Designing a nanobody against bile acid 7-dehydroxylase 1/3

Our target was bile acid 7-dehydroxylase 1/3 from Pseudomonadota: MNFQIEGRVAVVTGGSSGIGFETLRLLLAEGARVAFCGRNQDKLDAALAQLREAFPQAEIVAARCDVLDAAQVAQFAAEVTQRFGGVDMLINNAGQGFVADFEQTPREALAA

The starting nanobody, numbered sequentially along its chain, was: QVQLVESGGGLVQAGGSLRLSCAASGNNFILIYAGWYRQTPGSQRELVATIRLSSSSSAGNTNYVDSVKGRFTISGDNAKNTVYLQMSSLKPEDTAVYYCNLDLKSPSTGTTTQYWGQGTQVTVSS

This is the structural model for those sequences.
């Protein structure tokens, strides 16, 4: 049991398949709240359903987001913050660029 | 803003039946996954049943906790963003507050997250 993860909010980019999906499973098993994104809506929907089957009481945000699109990243960050109150961990599985865009999301914009 | 409308709870004698419904407000959300949960005072909320809804079928992939298998049936209607729990052969130990939980996708953003109902009381008398 890892009490450092329980209740914390983790964002995983590229979480609809592969290593990102397995990372979500591990985080949820430790009690984290998670948000994940990807470009393919059908894969997102399937991944979310599988996570909900495995972790029926989990709190999850799944969003379509091209991590190379700053506006989509900002919208995703805003939705996660609105739902969960903030982000404790960022796991960038989808590629370069996402971490910089996420760090540029100001708290003032989220409060507006 | 999403609002869930639950109905169908109440008092029933052991061996009886109830049908719970839970509908999301509005017609522009897409229901992807849903579950029914129950809670008695002093206990943690317990999963009862889940359903995975696909764009090609409202029957979906279902899962049940062992104590309700063969007695309860979860179903969904994607066109109405509604989930049901048909409860048969009810027992006093099924007495609880029942909560629906819906995974709803916003068509404008593609974002999916969970929404909880406020709960409906089911009381099974012996």
């Amino acid at each position: 049991m890892n009490f450092q993860i329980e209740g914390r909010v983790a964002v995983v980019t590229g979480g609809s398949s592969g290593i990102g999906f397995e990372t979500l499973r591990l985080l949820l098993a430790e009690g984290a709240r998670v948000a994940f994104c990807g470009r393919n809506q059908d894969k997102l929907d399937a991944a979310l359903a599988q996570l909900r089957e495995a972790f029926p009481q989990a709190e999850i945000v799944a969003a379509r987001c091209d991590v190379l699109d700053a506006a989509q990243v900002a919208q995703f960050a805003a939705e996660v913050t609105q739902r969960f109150g903030g982000v404790d961990m960022l796991i960038n599985n989808a590629g370069q660029g996402f971490v910089a865009d996420f760090e540029q999301t100001p708290r003032e914009a989220l409060a507006a | 803003q999403v609002q869930l409308v639950e109905s169908g709870g109440g008092l029933v004698q052991a061996g009886g039946s109830l049908r719970l419904s839970c509908a999301a407000s509005g017609n522009n959300f897409i229901l992807i996954y849903a579950g029914w949960y129950r809670q008695t005072p002093g206990s943690q909320r317990e999963l009862v049943a889940t359903i995975r809804l696909s764009s090609s079928s409202s029957a979906g992939n279902t899962n049940y906790v062992d104590s309700v298998k063969g007695r309860f049936t979860i179903s969904g209607d994607n066109a109405k963003n509604t989930v049901y729990l048909q409860m048969s052969s009810l027992k006093p130990e099924d007495t609880a507050v029942y909560y629906c939980n819906l995974d709803l996708k916003s068509p404008s953003t593609g974002t999916t997250t969970q929404y909880w109902g406020q709960g409906t009381q089911v009381t099974v008398s012996s």

Every structure and binding outcome here came from computation, not experiment.

The first candidate, Y33->F/T112->S, was predicted to weaken binding greatly. Binder Y33 in CDR1 had rested against target A49, R52 and E53, while T112 in CDR3 touched target L48 and paired backbones with A62. Only a hydroxyl and a methyl were removed, yet no reliable pose emerged to show which mattered. The starting sequence remained the working design.

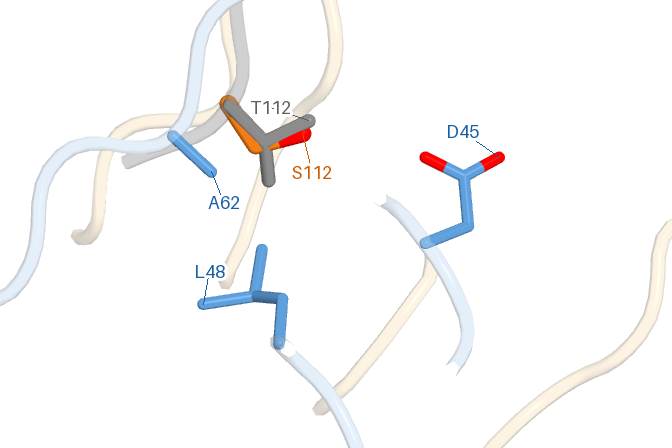
Here is T112->S near target D45, L48 and A62, with the old side chain gray, the new one orange and target residues blue. Only one of the repeated predictions is pictured each time, with dashes for its possible hydrogen bonds; a bond that most other predictions lack is treated as absent in the text.

R52->E/T113->D, compared with the working design, was predicted to reduce affinity sharply. Binder R52 in CDR2 had touched target A49, and binder T113 had contacted target I60, V61 and R83. The new carboxylates may have been repelled by nearby target E53 and E79, though the pose was too uncertain to tell.

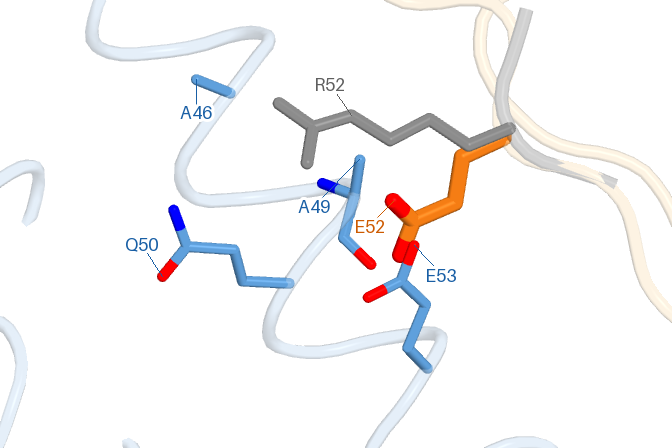
R52->E is overlaid on the earlier pose, beside target A49 and E53.

Due to K105->L/T111->I, the modelled interaction was reinforced. In CDR3, position 105 traded a salt bridge with target D45 for packing against Q41, and position 111 kept touching target E79 without its hydrogen bond. Binder G110 gained a backbone pairing with target R64, although binder N101 and T113 lost hydrogen bonds. Perhaps the nonpolar side chains seated the loop better. Both substitutions entered the working design.

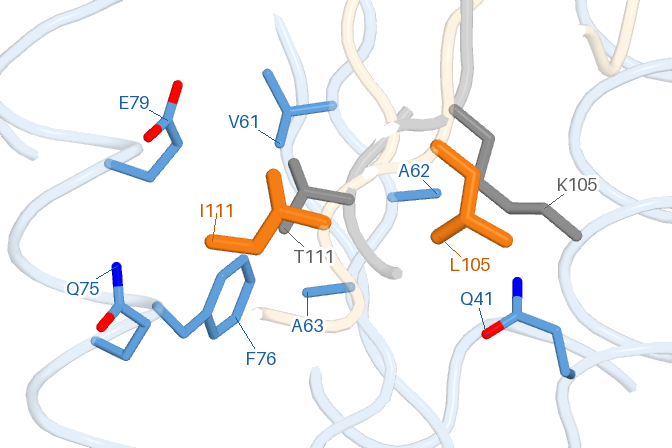
K105->L and T111->I appear with target Q41, A63 and E79.

The I30->R/I32->V variant's predicted affinity was roughly maintained. In CDR1, R30 formed a salt bridge with target D45, where isoleucine had made no steady contact, and V32 still leaned on D45. An exposed charge pair may barely repay the cost of shedding water. Neither substitution was kept.

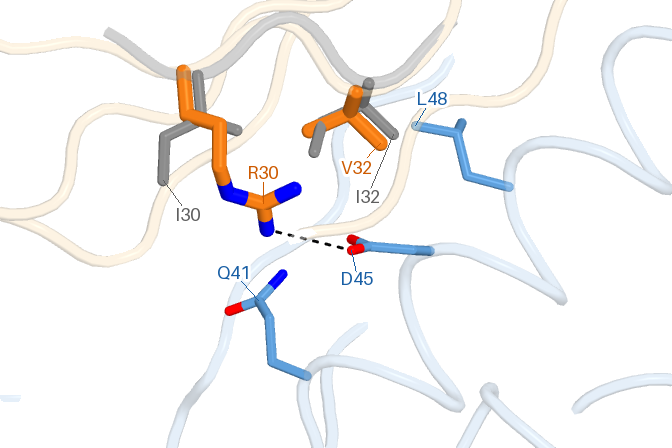
I30->R and I32->V are shown with target Q41, D45 and L48.

So, I30->R/Q114->D versus the working design: the variant was expected to bind far more weakly. Binder Q114 had lain against target R52, its backbone hydrogen-bonded to target R83. The candidate could not be placed reliably. Since R30 had just been tolerated, suspicion fell on the short, charged aspartate.

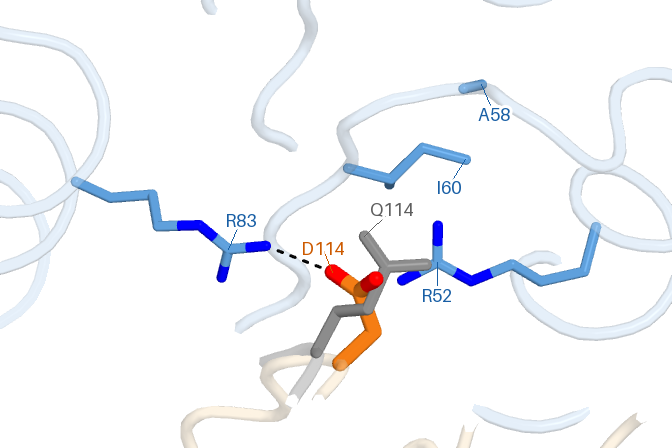
Q114->D sits among target R52, I60 and R83.

Honestly, the I32->N/P107->Q mutant looked like a step backward in the predictions. Binder N32 hydrogen-bonded to target D45 instead of packing against it, and Q107 in CDR3 lost proline's faint contact with target R64. Losing nonpolar surface or loop stiffness may have outweighed the new bond.

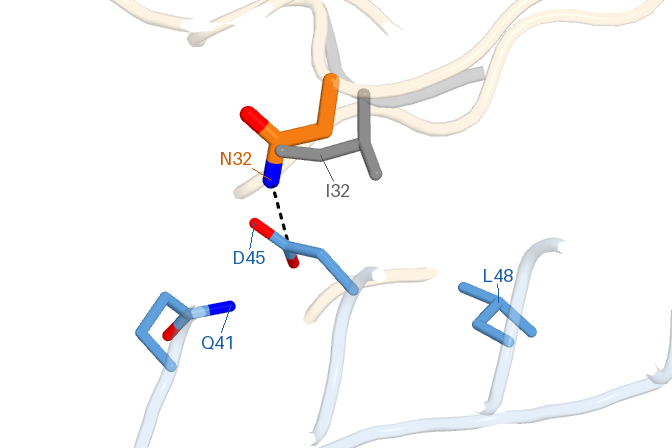
I32->N is drawn beside target Q41, D45 and L48.

R52->K/G110->D was predicted to weaken binding severely. In the working design, binder R52 formed a salt bridge with target E53, and binder G110 paired with the backbone of target R64. Lysine kept the charge and aspartate could in principle keep the pairing, so without a trustworthy pose the loss went unexplained.

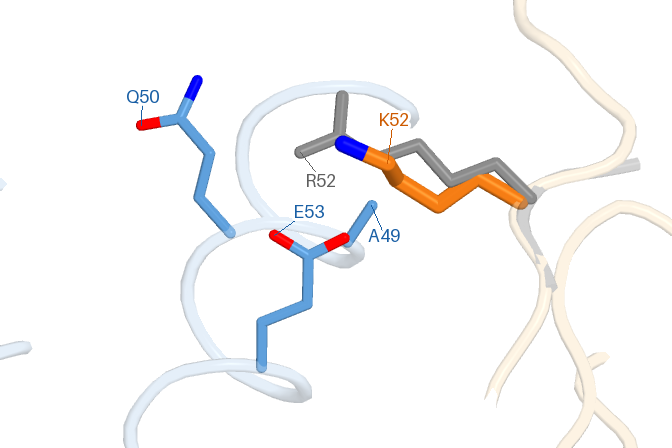
R52->K is superimposed on the earlier pose, near target A49 and E53.

T109->H/G110->F, compared with the working design, was predicted to reduce affinity. Binder T109 had packed against target Q75, whereas histidine only grazed Q75 and E79. Binder F110 kept the backbone bond to target R64 and added packing there. Possibly the rings were too bulky for this stretch of CDR3.

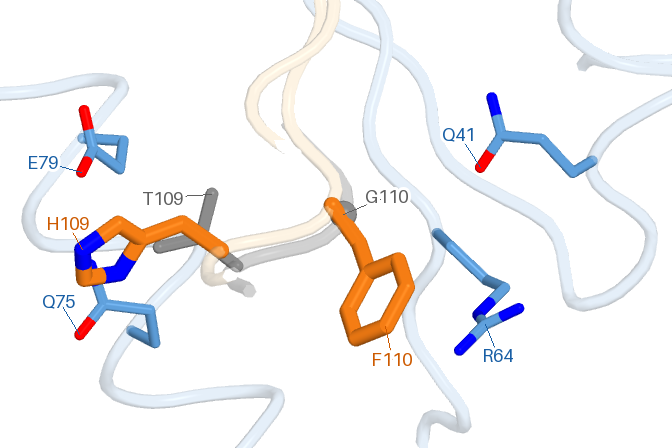
T109->H and G110->F appear with target R64, Q75 and E79.

Due to Y33->I/T112->H, the modelled interaction was badly undermined. Binder I33 touched target L48 and A49 but lost the tyrosine's reach to target R52 and E53. Binder H112 added hydrogen bonds to target Q41 and D45, while binder R52 lost its salt bridge and Q114 its bond to target R83. The interface seemed to have shifted at a cost the new bonds could not cover.

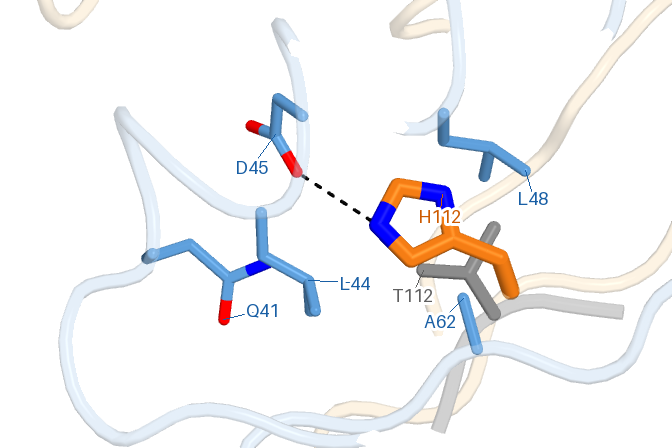
T112->H is shown among target Q41, D45, L48 and A62.

The L104->I/T113->L variant's predicted affinity increased. Binder position 104 had no lasting target contact before or after. Position 113 exchanged a hydrogen bond to target R83 for packing across V61, E79 and R83. Charged side chains have hydrocarbon stems, which together with valine plausibly made a good seat for leucine, though I104 may have helped indirectly. Both substitutions joined the working design.

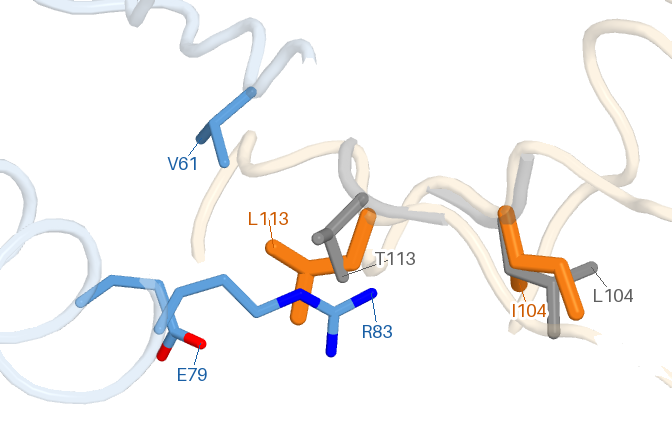
L104->I and T113->L are drawn with target V61, E79 and R83.

So, D103->F/I111->M versus the working design: the variant was computed to bind much more weakly. D103 in CDR3 had formed a salt bridge with target R52 and touched L48, while binder I111 lay against target Q75 and E79. No dependable pose emerged. Losing the charge pair was a plausible cause, although the flexible methionine could have contributed.

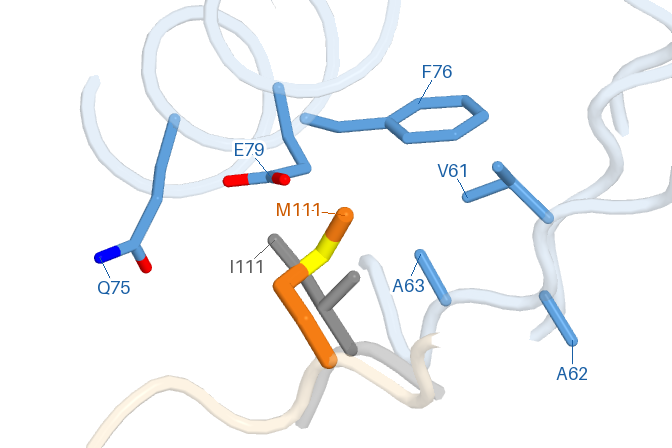
I111->M is overlaid on the earlier pose, near target Q75 and E79.

Honestly, the S54->V/D103->Y mutant looked like a big step backward in predicted binding. S54 in CDR2 had only brushed target D45, while binder D103 again gave way to a ring unable to form a salt bridge with target R52. The pose was again uncertain, and the repetition strengthened the case for a small acid at 103.

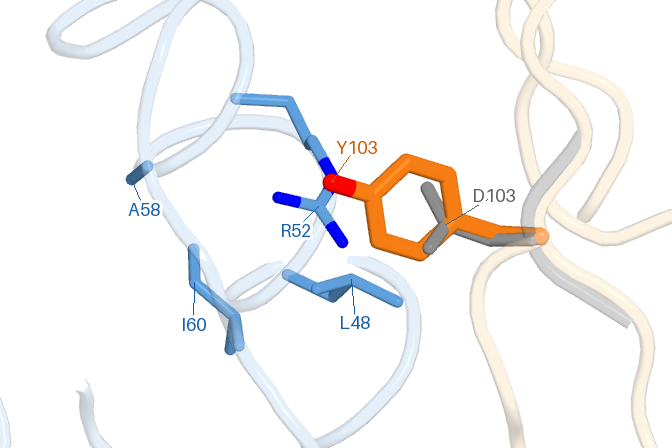
D103->Y is placed on the earlier pose, beside target L48 and R52.

I32->A/L113->H was predicted to weaken binding greatly. Alanine shortened the binder side chain resting on target D45, and histidine put a polar ring where leucine had covered target V61, E79 and R83. Either could have cost packing, but there was no reliable structure to check.

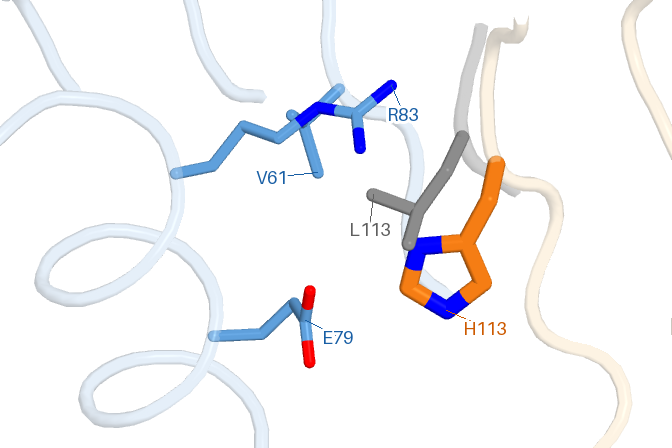
L113->H is superimposed on the earlier pose, with target V61, E79 and R83.

F29->I/R52->N, compared with the working design, was predicted to enhance affinity. Position 29 in CDR1 made no steady target contact either way. Binder N52 gave up the salt bridge to target E53 and only skimmed A49, so the contacts did not explain the gain. Both substitutions were carried forward.

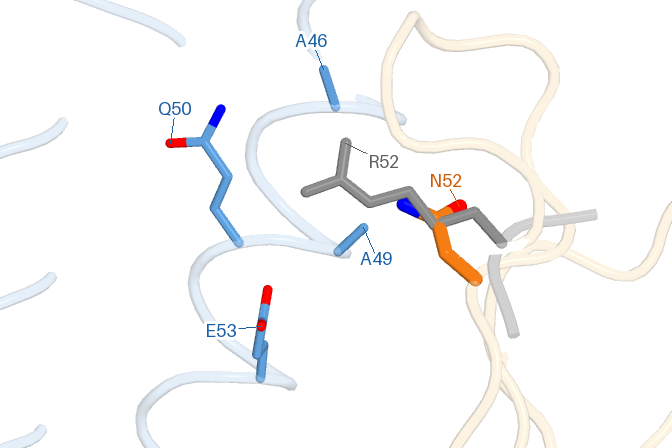
R52->N appears beside target A49 and E53.

With S56->F/G110->E, the modelled interaction was essentially undisturbed. Binder E110 kept the backbone pairing with target R64 and added packing and a salt bridge to it. In CDR2, F56 lost serine's contact with target A46 and merely grazed D42 and D45. Gain and loss may have cancelled, and the working design stood.

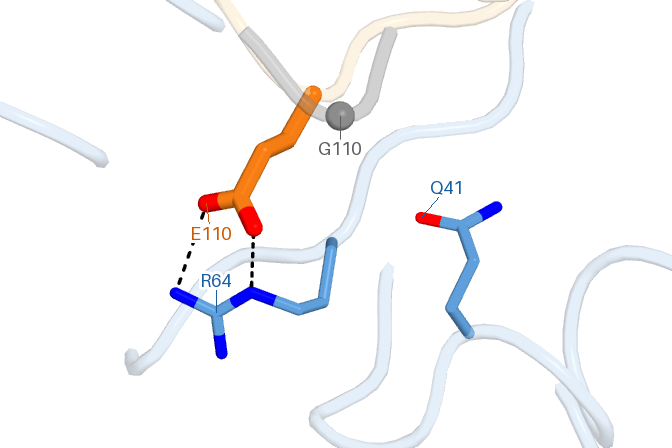
G110->E is shown with target Q41 and R64.

The S108->T/Q114->L variant's predicted affinity was about maintained. Binder T108 scarcely reached target R64. Binder L114 exchanged a hydrogen bond to the backbone of target A58 for packing against target R52, and kept its own backbone bond to R83. That looked like an even trade, and neither substitution was adopted.

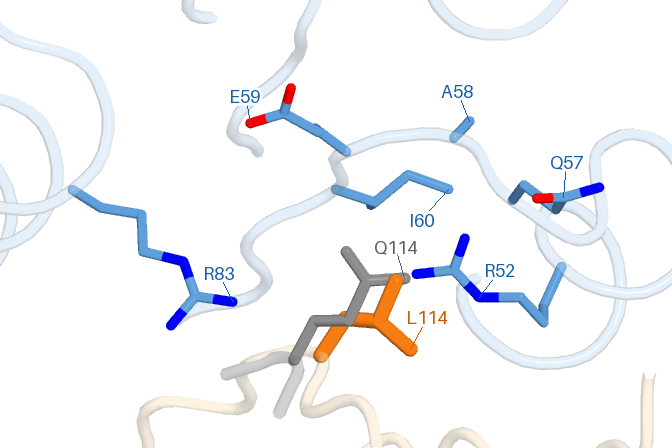
Q114->L sits among target R52, A58 and R83.

So, I111->V/T112->F versus the working design: the variant was expected to bind far more weakly. Valine trimmed the binder side chain lying on target Q75 and E79, and phenylalanine may have crowded the spot where binder T112 met target L48 and A62. With no credible pose, that remained an inference.

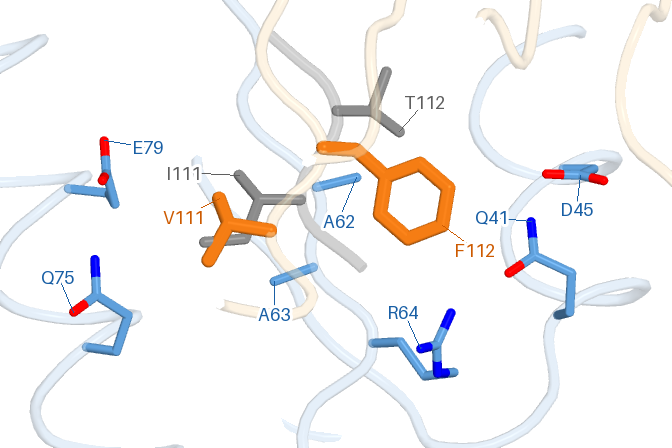
I111->V and T112->F are drawn with target A62, Q75 and E79.

Honestly, the I30->R/L105->E mutant looked like a wash in the predictions. Binder R30 again paired with target D45, and binder E105 kept touching target Q41 while forming a salt bridge with R64. Added charge pairs again brought no apparent benefit, and the candidate was set aside.

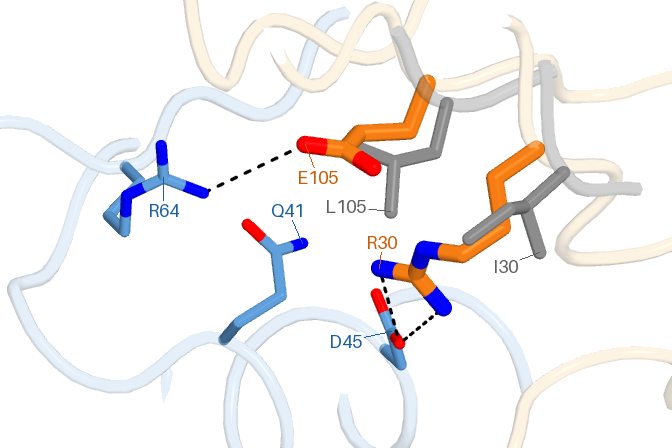
I30->R and L105->E appear with target Q41, D45 and R64.

The best design overall carried F29->I/R52->N/L104->I/K105->L/T111->I/T113->L. It had a confidently modelled interface and was predicted to bind far better than the start: QVQLVESGGGLVQAGGSLRLSCAASGNNIILIYAGWYRQTPGSQRELVATINLSSSSSAGNTNYVDSVKGRFTISGDNAKNTVYLQMSSLKPEDTAVYYCNLDILSPSTGITLQYWGQGTQVTVSS

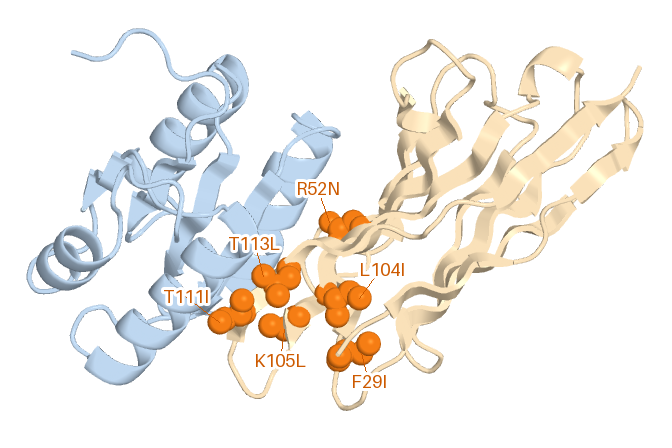
The whole final complex shows the target in pale blue and the binder in pale orange, with side chains changed from the start as orange spheres.

What, then, did this target want? The predictions favored a CDR3 whose backbone paired with target R64 and A62 through binder G110 and T112. Around that pairing they favored branched nonpolar side chains: binder L105 on target Q41, I111 on target Q75 and E79, and L113 across target V61, E79 and R83. They also favored keeping binder D103 opposite target R52, the compact T112 beside target L48, a branched nonpolar residue at 32 against target D45, and the aromatic Y33 along the target's helix. Framework Y37, R45 and L47 held the target loop at P56 and Q57.

Because substitutions came in pairs, each preference was an inference. With that caution, the predictions argued against rings at binder positions 103, 112 and 113, against aspartate at 110, 113 and 114, and against counting on extra salt bridges to tighten binding.